# A minibinder against transcription elongation factor Spt4

Target, Spt4 from Thermoprotei: MDRGKPEEGEGPCQGERKVSKRTSARFKCCLKCKALLPNQANICPNCKSSEFTTDWSGIVIVFDPENSAIAKTLNLTKPGRYAIRCK

Starting binder, 81 residues: QINIKDFRLTDISFEEDEDGNEYYVFYFVPKNKSKKYDLVKIAFRAKDIYKHTGIAKFYKKDKNGKLILEDEQEYKFSDLQ

A model of the two together, with the target as the first chain:
């Protein structure tokens, strides 16, 4: 299941060629809470959403959300790894 | 001038601007509320990280809680001694 569709020749990213396929450790982003999750996750453990995107940029690691200005701006209440921009 | 031991790290961000430059930004808040600044950000451009230099920005909250930039200095990692 994880090897993608054998029928899709290069997939959607063949035009960029600058994309490094070796970065298989990339995360996906929960569209609801912006948590960065492993690609095999089916449900966000933070908000239980199943809506994810790979179109995200910027990572913030929040250690202390109560005292963090960026966590307040992004409405993050728990420590964790989050995307700064998630679409 | 700022003793970073008096501050606590709250966040690290890894950001990319419109031109593709990547930055590491470290966010520090005071451990003691009586400190001069309420937030210090230390930013390093990723391709310059081994030069041990970055930019430190010093913020103070106004009475409405908004962070106001008070000072900005070049930060040299090796100058902490």

The site centres on the target's strand from Ile59 to Val62 and the loop that follows it. The binder's first strand pairs with this stretch, with backbone hydrogen bonds from binder Phe14 to target Ile59, Ile12 to Ile61, and Thr10 to Phe63 and Asp64.

Every structure and every effect on binding here is a computed prediction, and none is measured. Each mutant is built on the best design so far, the incumbent, and compared with it.

## The binder's first strand

S13A is predicted to strengthen binding. Binder residue 13 rests against the target's Val60 both before and after. Removing the hydroxyl plausibly gives that hydrophobic neighbour a better-matched partner. This mutant becomes the incumbent.

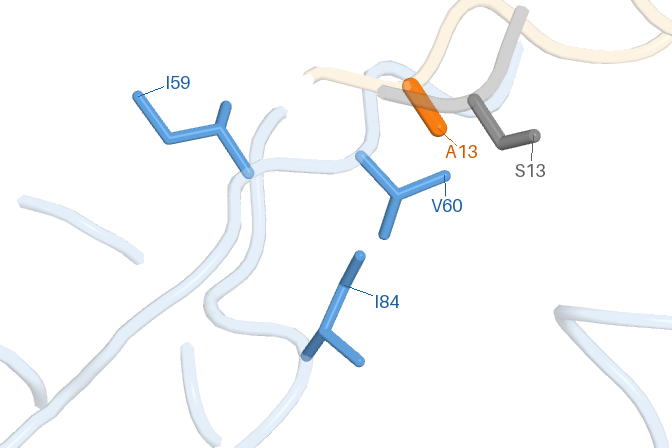
S13A near target Ile59, Val60 and Ile84, with the old side chain in gray, the new one in orange and target residues in blue. Here and below, any dashes link polar atoms that lie close in one sampled model; the text goes by what most predictions agree on, which may be fewer bonds.

D11N/F14Y/E15S/E22G is predicted to destabilize the complex greatly, and the binder can no longer be placed reliably. In the incumbent, Asp11 hydrogen-bonds to target Ser68 and touches Ile70, Phe14 lies against target Ile59, and Glu15 grazes target Ile84. Glu22, on the second strand, has no lasting target contact. Lost charge, an added hydroxyl or a glycine in the sheet could each contribute.

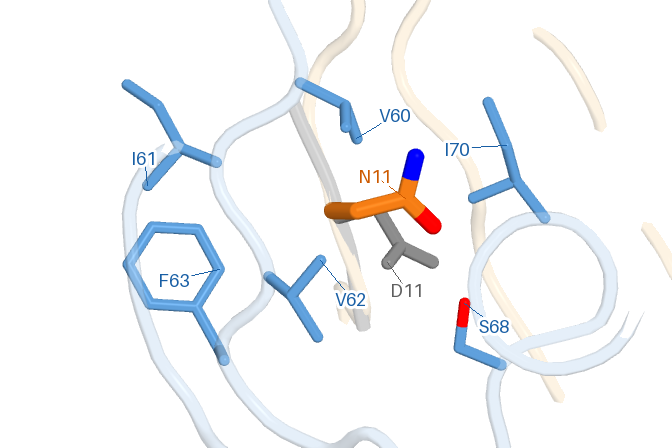
D11N, overlaid on the earlier pose, near target Ile61, Ser68 and Ile70.

With R8E/A13K/E16P/E22P, the modelled interaction gets much weaker and the docking becomes uncertain. Glu8 puts a negative charge where Arg8 forms a salt bridge with target Asp64, and Lys13 brings a long, charged side chain toward target Val60. Positions 16 and 22 have no regular target contact, but prolines there may disrupt the binder's strands. These effects cannot be separated.

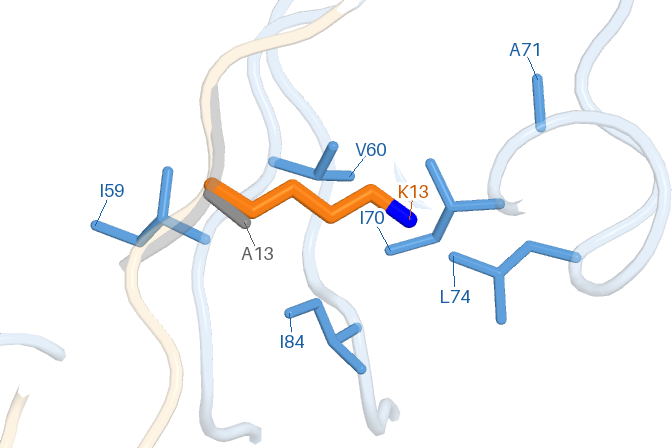
A13K, overlaid on the earlier pose, near target Val60, Ile70 and Ile84.

## Along the target's strand and loop

D11G alone brings a large predicted loss, with no dependable binding pose. Glycine removes the side chain that reaches target Ser68 and Ile70. It also makes the backbone more flexible in the middle of the paired strand, so both effects may matter.

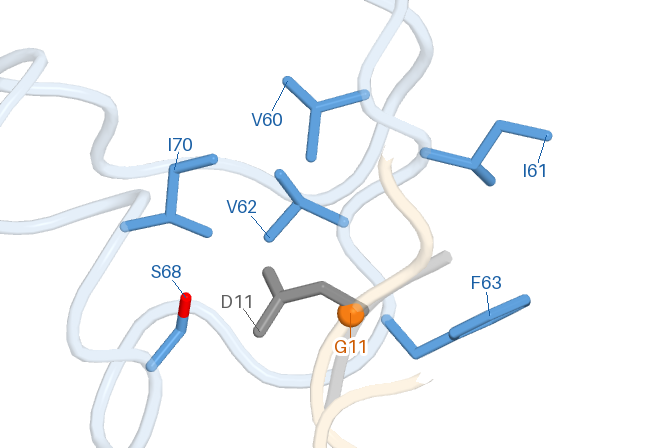
D11G, overlaid on the earlier pose, near target Ser68 and Ile70.

D11S/F14I/H52S/D71F is computed to be favorable, and all four edits carry forward. Ser11 keeps the hydrogen bond to target Ser68 but gives up the contact with Ile70. Ile14 retains both the backbone pairing and the packing with target Ile59, and its β-branched side chain generally suits a strand. Binder positions 52 and 71 have no persistent target contact before or after. Elsewhere, binder Glu15 settles against target Ile84, while Ala13 loosens from target Val60. No single edit can take the credit.

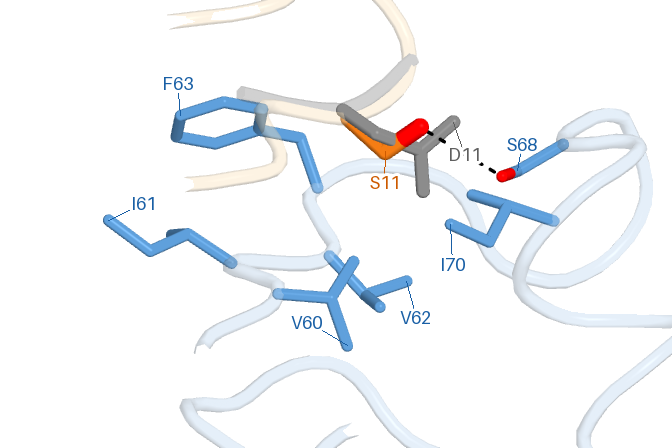
D11S near target Ile61, Ser68 and Ile70.

T10L/S11M/A13Y/Y27F is predicted to weaken binding sharply, leaving the binder's position unresolved. The incumbent's Thr10 nestles among target Asp64, Asn67 and Ser68, a polar setting that may suit leucine poorly. Met11 lacks serine's hydroxyl for target Ser68, and Tyr13 adds bulk where alanine only brushes the target. Phe27 removes the hydroxyl from a second-strand ring that lies against target Ile70.

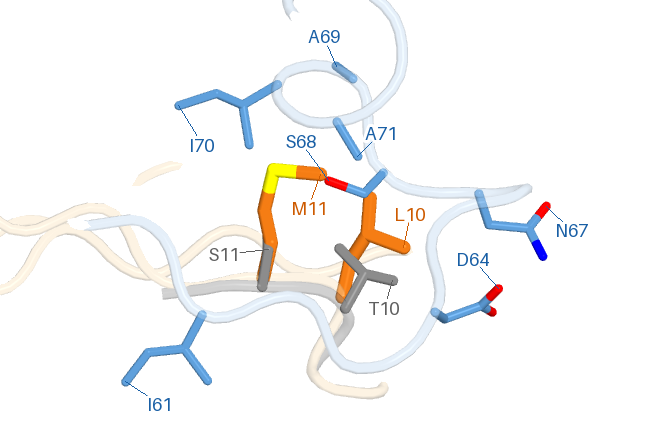
T10L and S11M, overlaid on the earlier pose, near target Asp64, Asn67, Ser68 and Ile70.

R8K/L9E/I14W/L39Q is computed to be strongly unfavorable, and no reliable arrangement emerges. Lys8 keeps a positive charge for target Asp64, but Glu9 puts a carboxylate where leucine covers target Phe63. Trp14 is much bulkier than the isoleucine beside target Ile59, while Gln39 replaces a leucine that only skims target Ala69. The charge beside Phe63 is a plausible culprit, though it is not tested alone.

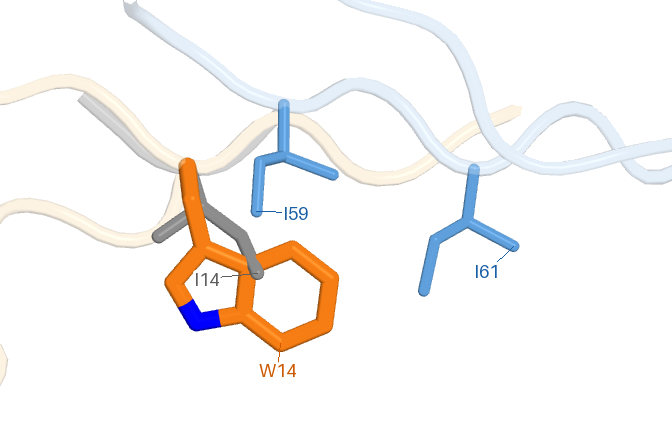
I14W near target Ile59 and Ile61.

T10N is predicted to destabilize the complex severely, and the pose becomes uncertain. Thr10 pairs with the backbone of target Phe63 and Asp64 while fitting against Asp64, Asn67 and Ser68. Asparagine is also polar, so polarity alone seems insufficient. Threonine's branched shape and preference for strands may hold this end of the pairing in place.

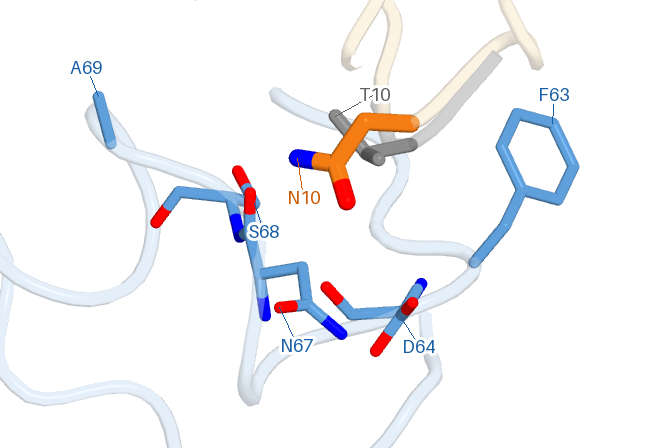
T10N, overlaid on the earlier pose, near target Phe63, Asp64, Asn67 and Ser68.

## The binder's sheet and the pairing with Ile59 and Ile61

A43Y gives a predicted gain and joins the incumbent. Neither alanine nor tyrosine at this third-strand position keeps contact with the target, but binder Glu15 now forms a salt bridge with target Arg85. The effect is presumably indirect, perhaps through the packing of the binder's sheet. The contacts do not show how it arises.

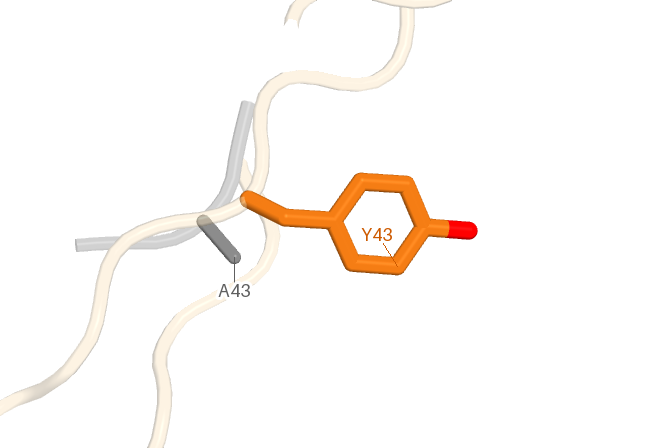
A43Y, with no target residue close enough to be drawn.

I12T makes the modelled interaction far weaker, with no trustworthy placement of the binder. Ile12 pairs with the backbone of target Ile61 and leans on Phe63. Threonine keeps the β-branch but is smaller and polar, which suggests that this position needs hydrophobic bulk as well as a strand-friendly shape.

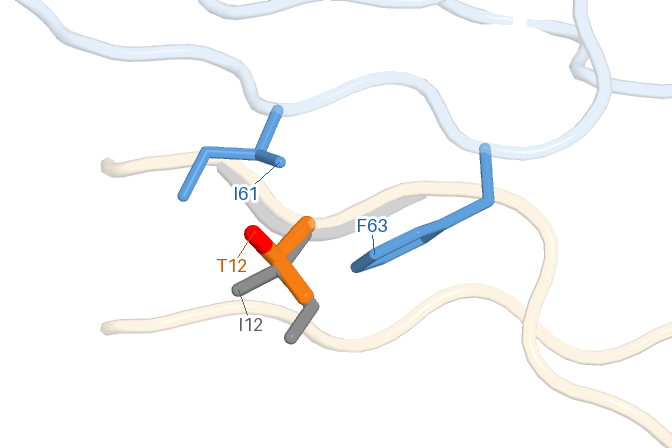
I12T near target Ile61 and Phe63.

For R8K/I14M/E16R/V29L, the predicted loss is large and the docking is again unresolved. Lys8 shortens the partner of target Asp64, and Met14 replaces a branched side chain with a flexible one beside target Ile59. Arg16 brings positive charge near target Lys21, which Glu16 only grazes. Leu29 enlarges the valine that meets target Asn67. Any of these could be responsible.

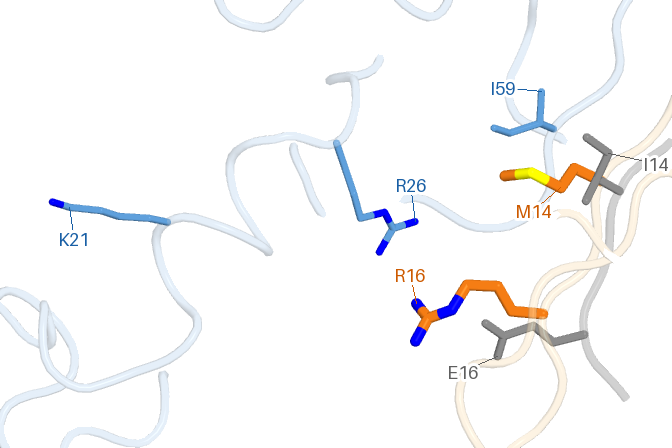
I14M and E16R near target Lys21, Arg26 and Ile59.

R8N/T10F/S11M/I14S is predicted to weaken binding greatly and yields no settled pose. Asn8 has no charge to offer target Asp64, Phe10 may crowd the target's loop, and Met11 lacks the hydroxyl for target Ser68. Ser14 offers little hydrophobic surface to target Ile59. With so much changed at once, the mutant says little about any one position.

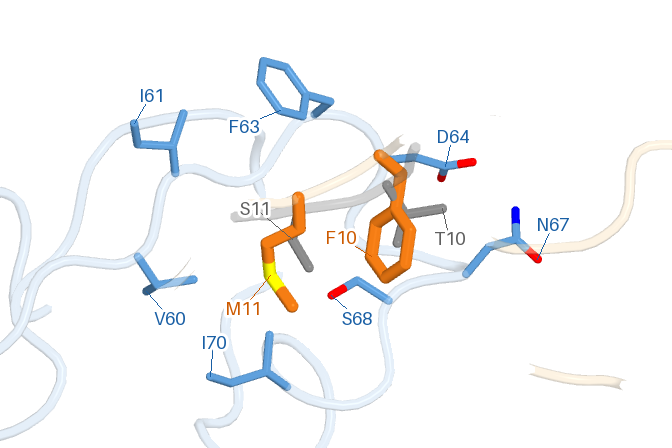
T10F and S11M, overlaid on the earlier pose, near target Phe63, Asp64, Asn67 and Ser68.

## The flanks of the interface

D19E leaves predicted binding essentially unchanged, and the incumbent stays. This binder loop position has no sustained target contact with either residue, and the edit preserves its charge.

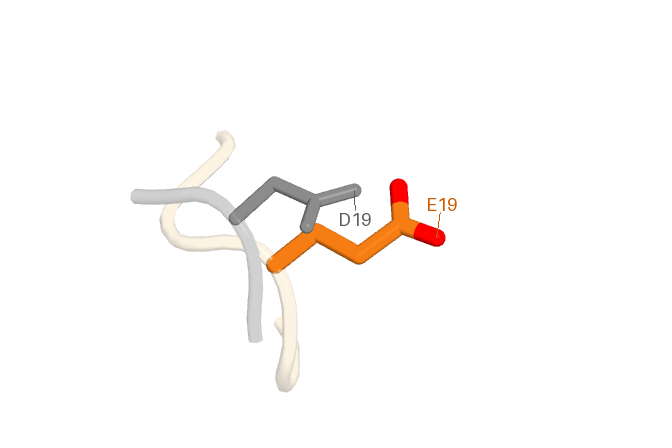
D19E, with no target residue close enough to be drawn.

Y27M is computed to be highly unfavorable. Met27 still touches target Ile70, as tyrosine does, but the binder shifts on the target. Contact alone is evidently not enough, and the broad, rigid tyrosine side chain may brace the pose in a way that methionine cannot.

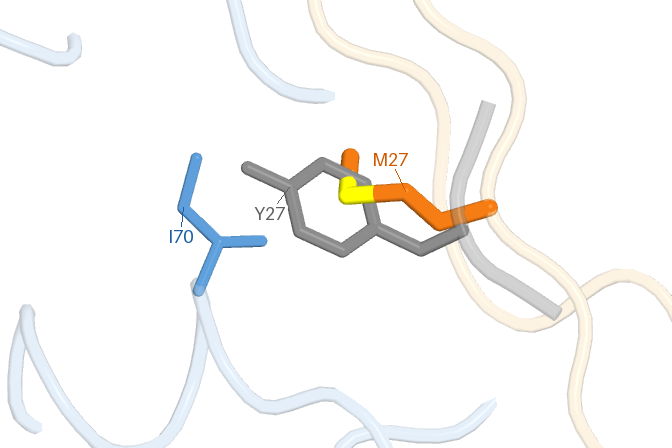
Y27M beside target Ile70.

With E15Q, the modelled interaction stays about as strong, and the edit is not kept. Gln15 still lies against target Ile84, though the salt bridge to Arg85 disappears and the pose moves. That bridge therefore seems dispensable, which cautions against crediting it for the gain from A43Y.

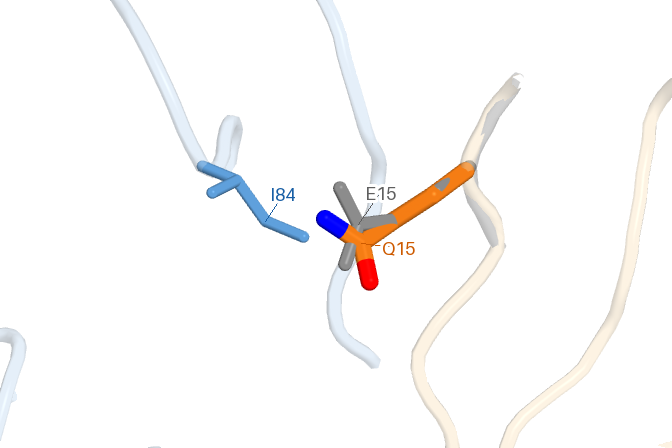
E15Q beside target Ile84, with the old binder overlaid on the new pose.

L9F/E15L/E16S/Y27S is predicted to destabilize the complex heavily, and the binder's placement becomes unreliable. Phe9 enlarges the side chain against target Phe63. Leu15 removes the charge near target Arg85, and Ser16 the charge near target Lys21. Ser27 strips away the ring that covers target Ile70, a reasonable suspect given Y27M, although this mutant does not isolate it.

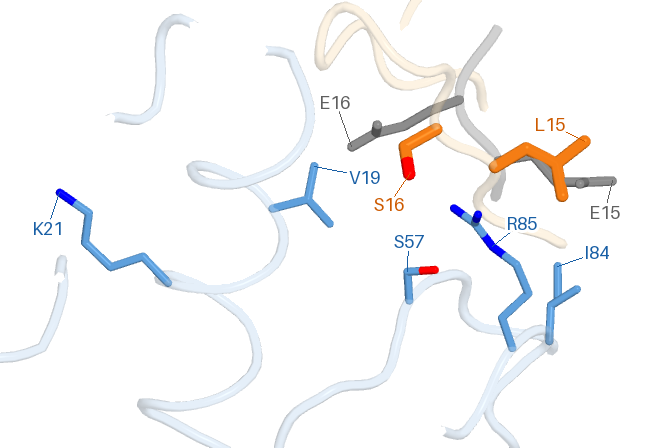
E15L and E16S near target Lys21, Ile84 and Arg85.

## The complex as a whole

The best design overall carries D11S/S13A/F14I/A43Y/H52S/D71F. It is predicted to bind far more strongly than the starting design, and its interface is modelled with confidence.

Final binder: QINIKDFRLTSIAIEEDEDGNEYYVFYFVPKNKSKKYDLVKIYFRAKDIYKSTGIAKFYKKDKNGKLILEFEQEYKFSDLQ

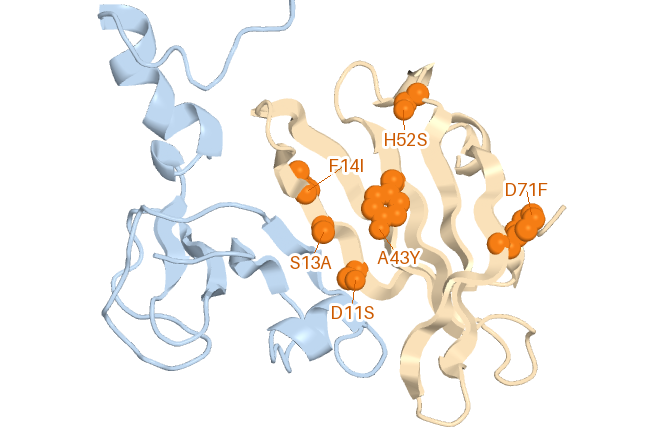
The whole final complex, with the target in pale blue, the binder in pale orange and side chains that differ from the start as orange spheres.

The predictions favor a binder strand that pairs through positions 10, 12 and 14 with the target's backbone from Ile59 to Asp64. Single edits give the clearest support for threonine at 10 against the target's loop, hydrophobic isoleucine at 12 against target Phe63, tyrosine at 27 over target Ile70, and alanine over serine at 13. Position 11 appears to suit a short hydrogen-bonding residue, serine or aspartate, for target Ser68. Tyrosine at 43 helps from outside the interface.

The best design also keeps Arg8 for target Asp64, Leu9 for Phe63, Ile14 for Ile59 and Val29 for Asn67, though these positions are only varied in combination. Position 15 accepts glutamate or glutamine against target Ile84. The predictions argue against asparagine at 10, glycine at 11, threonine at 12 and methionine at 27. More tentatively, they discourage prolines in the strands and charged side chains facing the target's hydrophobic residues.